Interviewer: The target is Cysteine-rich DPF motif domain-containing protein 1: MEDRKNTEKTTFKCSLCDFTSRYDYYGRNPPFSKSIVLLEDAYLIQDPFSPTQSHLTIGSNCTLCSADVCVGQNCSIFYTKRFCIPCVKKNITEFPDEIKTELNKR

The starting design is a 74-residue minibinder: QNLAFNHGGSPERYAIAQLEIRMRLQKKNPNFFRRVLRRKGISKELTEEIVRRVERAQTFEEFGRVYQDILDAQ

Co-folded model of the target and the binder:
């Protein structure tokens, strides 16, 4: 039986969908890759396909509302920083037409 | 999809890939996925089950669960 309290200490939960995941790091300057500085704080997991210590982004905070949102296409979009889809729709005139086109594809 | 990344000079040169993009690539090349799992010591039986789950996943949440199960199996 898993210990839910220990899992909760490092667990990411998307505010918009059912995605949950443990994460290995949250921040902008991951210690496992000294040459990378992210544009924003992000939740990272280990990449199971990498033969090295590569990591993957699973989510971050919406730039407008700060909610934890996953990288799934229905929940957020990246434009210089990550925005949740609801905030993009509420503020659509602040975004370039390329973002409007991307939303229509989804 | 544009990836955001930055270090001291050119942000495009350094990126941590997003899980969703990785999963889409793995659906296109399941044999590479099998080889990686087997090299990590995962049994043939479990490897095939994982590959099937990735192929059938329709939501990001389903993809995420598969990756967590792989990480937990190590």
């Amino acid at each position: 039986m898993e210990d839910r309290k220990n899992t909760e200490k490092t667990t990411f939960k998307c505010s918009l969908c059912d995605f949950t995941s443990r994460y290995d790091y949250y921040g902008r300057n991951p210690p496992f890759s000294k040459s990378i500085v992210l544009l924003e704080d992000a939740y990272l997991i280990q990449d199971p396909f990498s033969p090295t210590q590569s990591h993957l982004t699973i989510g971050s905070n919406c730039t407008l509302c700060s909610a934890d949102v996953c990288v799934g296409q229905n929940c957020s979009i990246f434009y210089t920083k990550r925005f949740c889809i609801p905030c993009v729709k509420k503020n659509i005139t602040e975004f370039p037409d390329e973002i409007k086109t991307e939303l229509n594809k989804r | 999809q544009n990836l955001a990344f930055n270090h001291g000079g050119s942000p495009e040169r350094y990126a941590i890939a997003q899980l969703e993009i990785r999963m889409r690539l793995q659906k296109k090349n399941p044999n590479f996925f099998r080889r990686v799992l087997r090299r990590k010591g995962i049994s043939k039986e479990l490897t095939e089950e994982i590959v099937r789950r990735v192929e059938r996943a329709q939501t990001f949440e389903e993809f995420g669960r598969v990756y967590q199960d792989i990480l937990d199996a190590q």

What does the site look like?

Designer: It spans target strands and loops, mixing hydrophobic residues such as Phe19, Phe49, Leu56 and Val71 with charged ones such as Asp18, Arg22 and Asp47. All structures and outcomes here are computed, not measured, so real binding may differ.

Interviewer: What does p.Phe60Leu do in the binder's helix 4?

Designer: Predicted affinity rises sharply, and this becomes the parent sequence. The starting design cannot be placed reliably, whereas Leu60 nestles against target Phe19, Cys70 and Val71. Leucine probably fits where a rigid ring is too bulky.

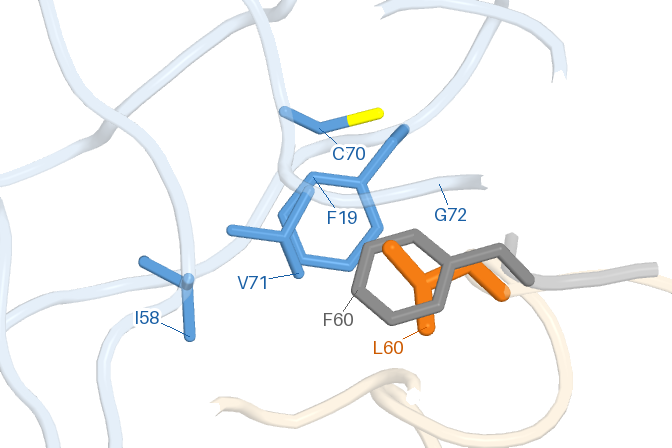
p.Phe60Leu beside target Phe19, Cys70 and Val71, with the old side chain gray, the new orange and target residues blue. These views use one predicted model apiece and draw its polar contacts as dashes; only those that persist from model to model count as bonds in the text.

Interviewer: And p.Leu37Met, in helix 2?

Designer: It scores above the parent sequence and is kept. Both side chains touch target Phe49, though flexible methionine may follow the ring better. The gain comes despite binder Gln68 losing its hydrogen bond to the backbone of target Arg22.

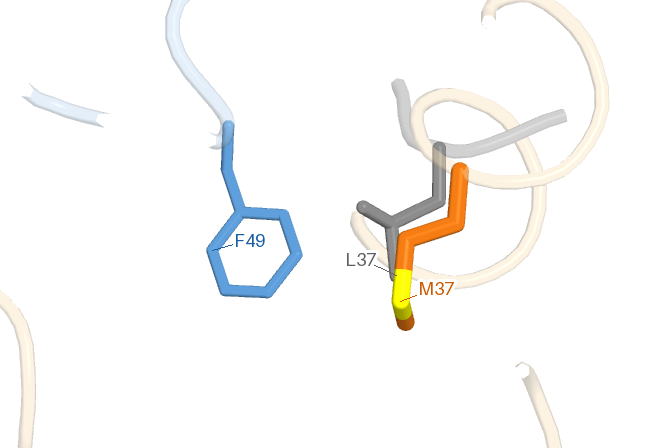
p.Leu37Met beside target Phe49.

Interviewer: What about p.Arg24Leu, in helix 1?

Designer: That variant is far less likely to bind, by the model. Arginine only grazes target Gln73, yet with leucine the binder has no dependable placement. So slight a contact doesn't explain the loss.

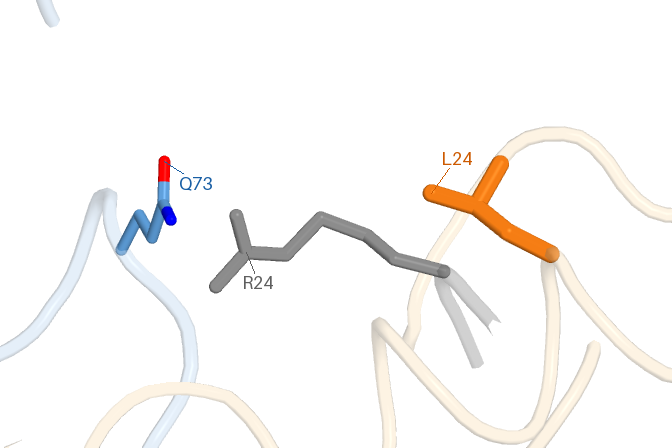
p.Arg24Leu near target Gln73.

Interviewer: How does p.Glu61Ile fare in helix 4?

Designer: The modelled interaction gets weaker. Either residue lies against target Asp18 and Phe19, and binder Gln68 even regains its hydrogen bond. The contacts give no clear cause, though this spot may prefer a polar side chain.

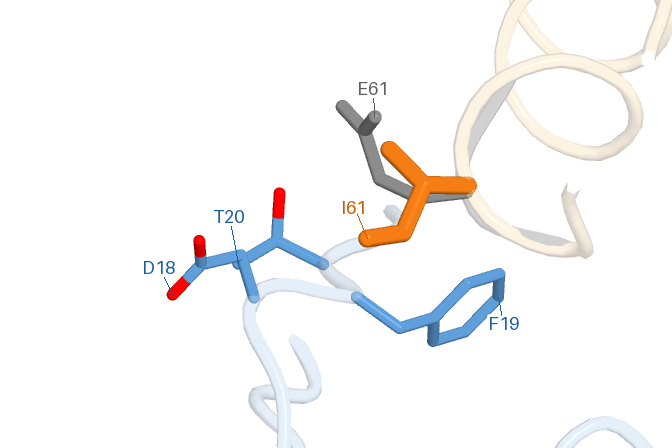
p.Glu61Ile with target Asp18, Phe19 and Thr20.

Interviewer: What comes of p.Phe33Tyr, in helix 2?

Designer: It is predicted to improve binding, and joins Leu60 and Met37 in the parent sequence. Tyrosine keeps the aromatic contact with target Phe49 while adding a hydroxyl. Elsewhere, binder Gln68 recovers its bond to the backbone of target Arg22, which may contribute.

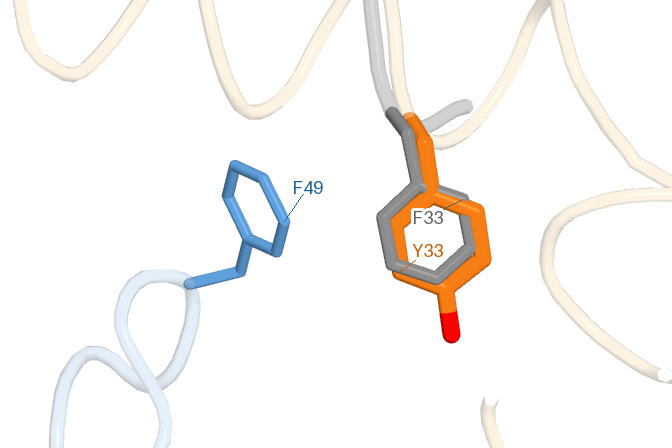
p.Phe33Tyr beside target Phe49.

Interviewer: And p.Lys40His, on the same helix?

Designer: Predicted affinity falls steeply. Lysine rests against target Phe49, while the histidine variant finds no convincing position. Lysine's long hydrocarbon stem may cover the ring in a way the shorter histidine cannot.

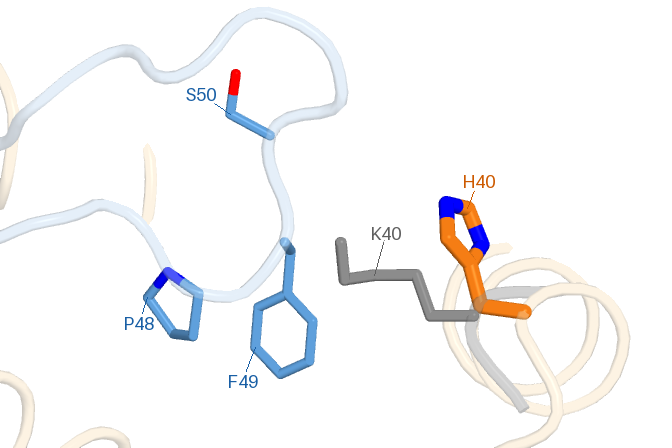
p.Lys40His laid onto the parent sequence's pose, with target Pro48, Phe49 and Ser50.

Interviewer: What does p.Tyr67Phe do in helix 4?

Designer: It scores far below the parent sequence. Phenylalanine keeps tyrosine's contacts with target Pro48, Phe49 and Leu56, and adds Asp47. However, binder Tyr33 leaves target Phe49 as binder Ile50 meets it, and binder Gln68 stops packing against target Arg22. Removing the hydroxyl may unsettle the surrounding fit.

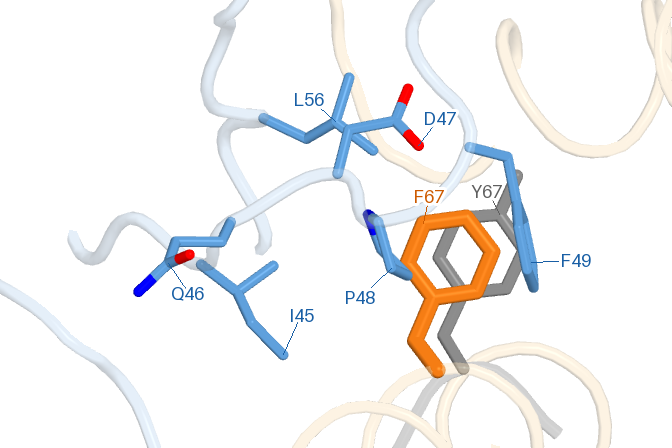
p.Tyr67Phe among target Asp47, Pro48, Phe49 and Leu56.

Interviewer: How about p.Gln26Trp, in helix 1?

Designer: It is predicted to impair binding. Glutamine hardly reaches target Phe49, whereas tryptophan presses against it, and binder Tyr67 gains contacts with target Ile45 and Asp47. Added contact need not mean a better fit, and the large ring may crowd an occupied patch.

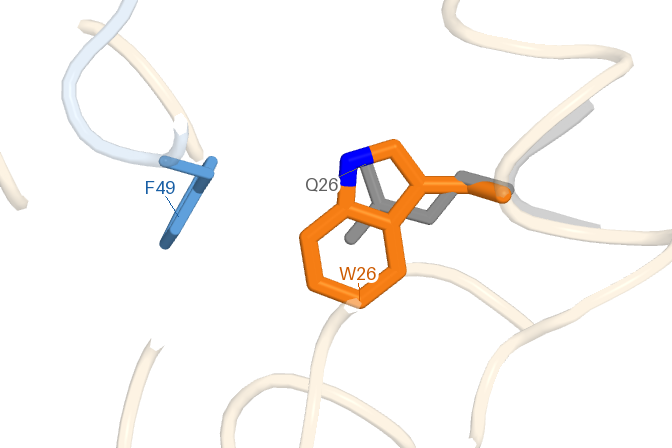
p.Gln26Trp beside target Phe49.

Interviewer: What happens with p.Asp72Ser, in helix 4?

Designer: The modelled interaction gets much weaker. Aspartate forms a salt bridge with target Arg22, while neutral serine makes no lasting contact. New contacts elsewhere, including a hydrogen bond from binder Lys40 to the backbone of target Ser50, apparently cannot replace the charge pair.

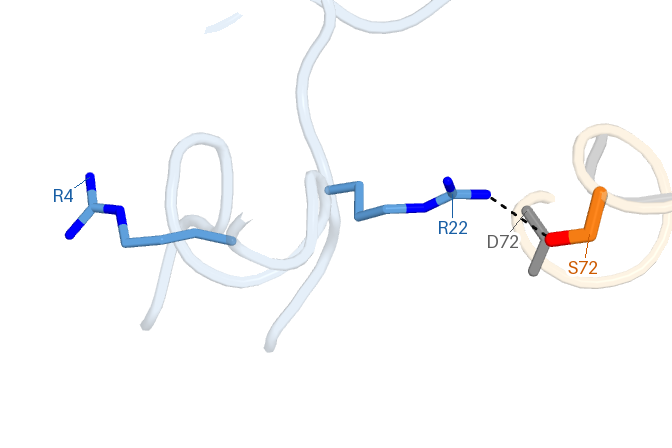
p.Asp72Ser with target Arg4 and Arg22.

Interviewer: And p.Leu60Val, also in helix 4?

Designer: Predicted affinity falls a long way. Valine trades leucine's contacts with target Phe19, Cys70 and Val71 for one with Gly72. The binder shifts, and its Glu61 ends up near the similarly charged target Asp18. Valine seems too short for this spot, just as phenylalanine seems too large.

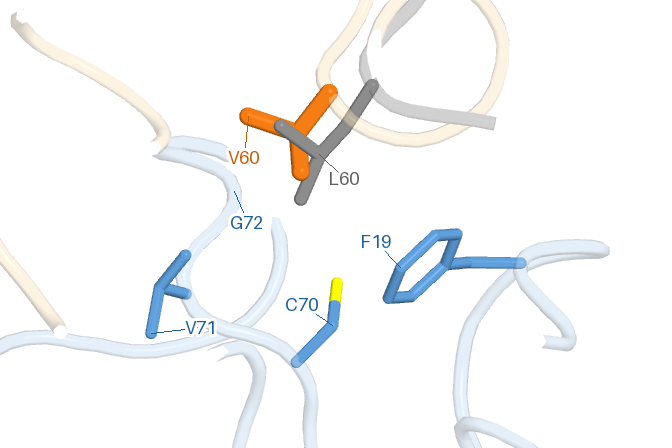
p.Leu60Val with target Phe19, Cys70, Val71 and Gly72.

Interviewer: What does p.Asp72His do?

Designer: By the model, it makes binding far less likely. The salt bridge to target Arg22 is gone, and the binder's whole placement becomes uncertain. Histidine, bulkier and mostly neutral, is presumably a poor substitute for a carboxylate.

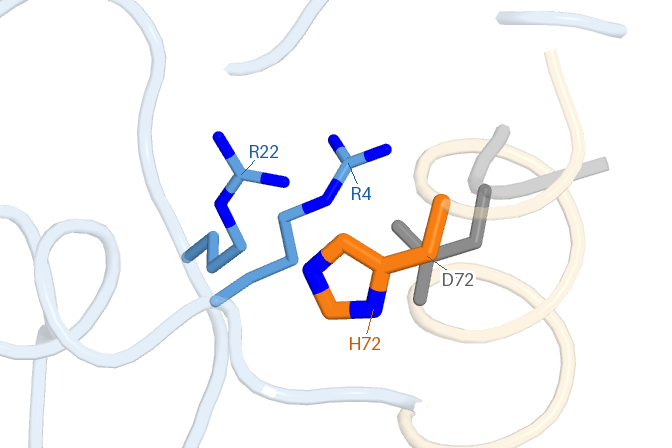
p.Asp72His with target Arg4 and Arg22.

Interviewer: What about p.Ser10Thr, in a binder loop?

Designer: Predicted affinity is essentially unchanged, so the parent sequence stays. Serine only brushes target Ser35, and threonine holds no consistent contact. Binder Arg22 also stops touching target Leu56, without apparent cost.

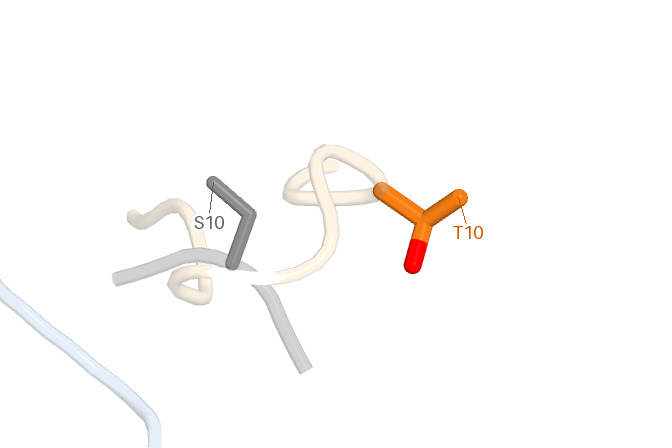
p.Ser10Thr, with the old binder laid onto the new pose and no target residue close enough to draw.

Interviewer: How does p.Arg24Glu fare in helix 1?

Designer: It scores far below the parent sequence. Glutamate makes a hydrogen bond to target Gln73, which arginine scarcely reaches, so the contacts don't account for this. Since leucine also does badly, arginine may matter through its charge or by supporting the binder's fold.

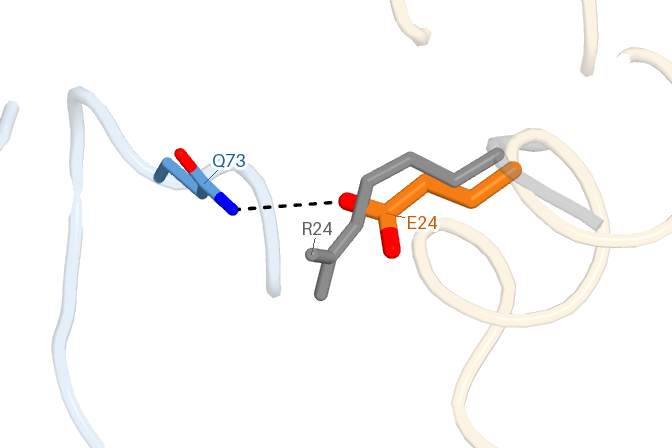
p.Arg24Glu beside target Gln73.

Interviewer: And p.Gln68Met, in helix 4?

Designer: That mutation is predicted to impair binding severely. Glutamine lies along target Arg22 and hydrogen-bonds to its backbone and to target Ser21. Methionine merely skims both, and the binder moves. The side chains are similar in size, which points to the polar amide as the important feature.

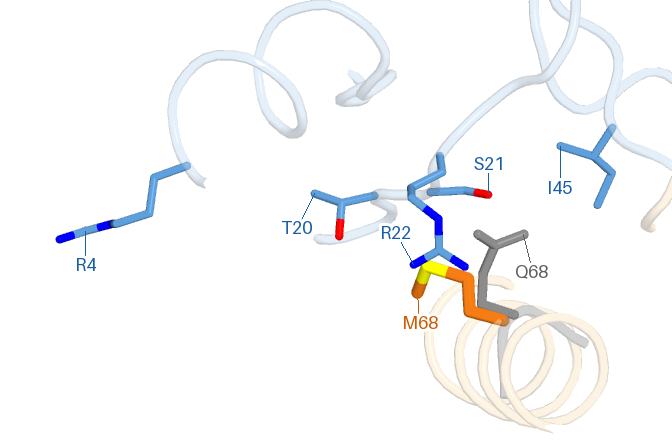
p.Gln68Met with target Thr20, Ser21, Arg22 and Ile45.

Interviewer: What comes of p.Glu20Arg, in helix 1?

Designer: The modelled interaction weakens greatly. Glutamate sits against target Val71 and Gln73, but with arginine no trustworthy arrangement emerges. Either the reversed charge or the extra length could be responsible.

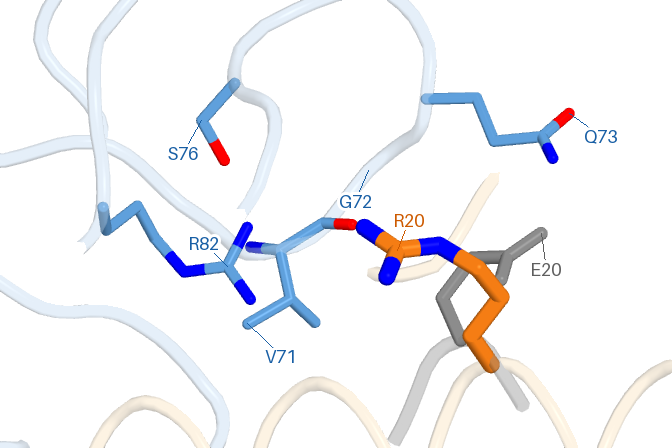
p.Glu20Arg laid onto the parent sequence's pose, with target Val71, Gln73 and Arg82.

Interviewer: What does p.Asp72Gln do?

Designer: Predicted affinity drops sharply. Glutamine keeps no stable contact in place of the salt bridge, and binder Gln68 loses its bond to the backbone of target Arg22. Serine, histidine and glutamine all lack aspartate's negative charge, suggesting that polarity alone is insufficient.

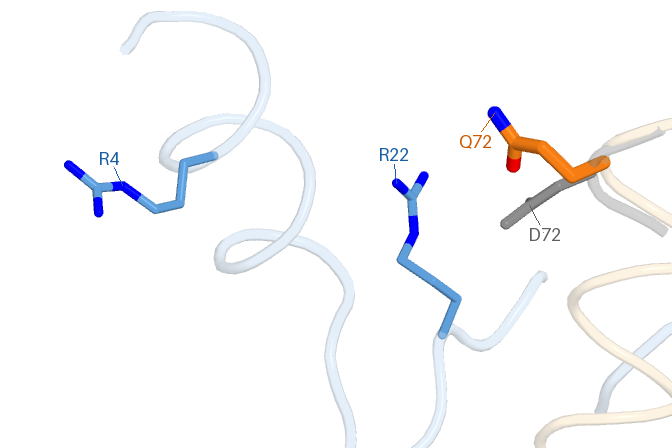
p.Asp72Gln with target Arg4 and Arg22.

Interviewer: Which design ranks highest overall?

Designer: The one carrying p.Phe60Leu, p.Leu37Met and p.Phe33Tyr, which has a confidently predicted interface and scores far above the start: QNLAFNHGGSPERYAIAQLEIRMRLQKKNPNFYRRVMRRKGISKELTEEIVRRVERAQTLEEFGRVYQDILDAQ

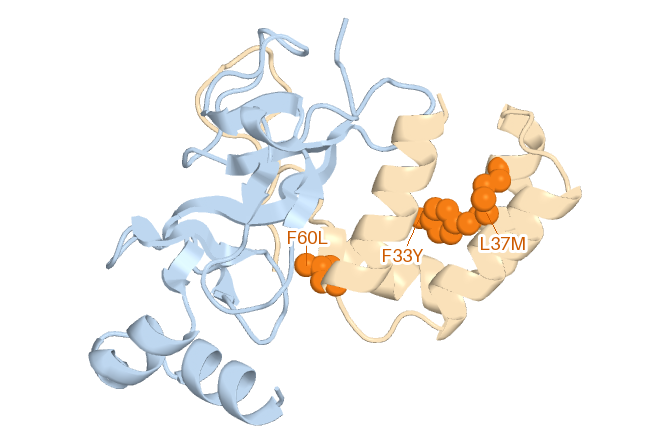
The final complex, with the target pale blue, the binder pale orange and side chains that differ from the start as orange spheres.

Interviewer: So what does this target want from a binder?

Designer: The predictions favor covering two hydrophobic patches. Target Phe19, Cys70 and Val71 take leucine at binder position 60, with Glu61 alongside. The target's Pro48 and Phe49 loop takes aromatic and aliphatic surfaces from binder Tyr33, Val36, Met37, Lys40, Tyr67, Ile70 and Leu71.

They also favor specific polar partners: a negative charge at binder position 72 for target Arg22, and an amide at 68 for target Ser21 and the adjoining backbone. In the final model, binder Arg22 pairs with target Asp47, binder Ala17 and Leu19 make backbone hydrogen bonds with target Thr57, and binder Ile16 fits against target Leu38, Leu44, His55 and Leu56, although no variant tests those positions.

By the model, the things to avoid in the binder are phenylalanine or valine at 60, losing the charge at 72, the amide at 68 or the hydroxyl at 67, and adding hydrophobic bulk at 26 or 61. Binder Glu20, Arg24 and Lys40 are also best kept, even though Arg24 hardly meets the target.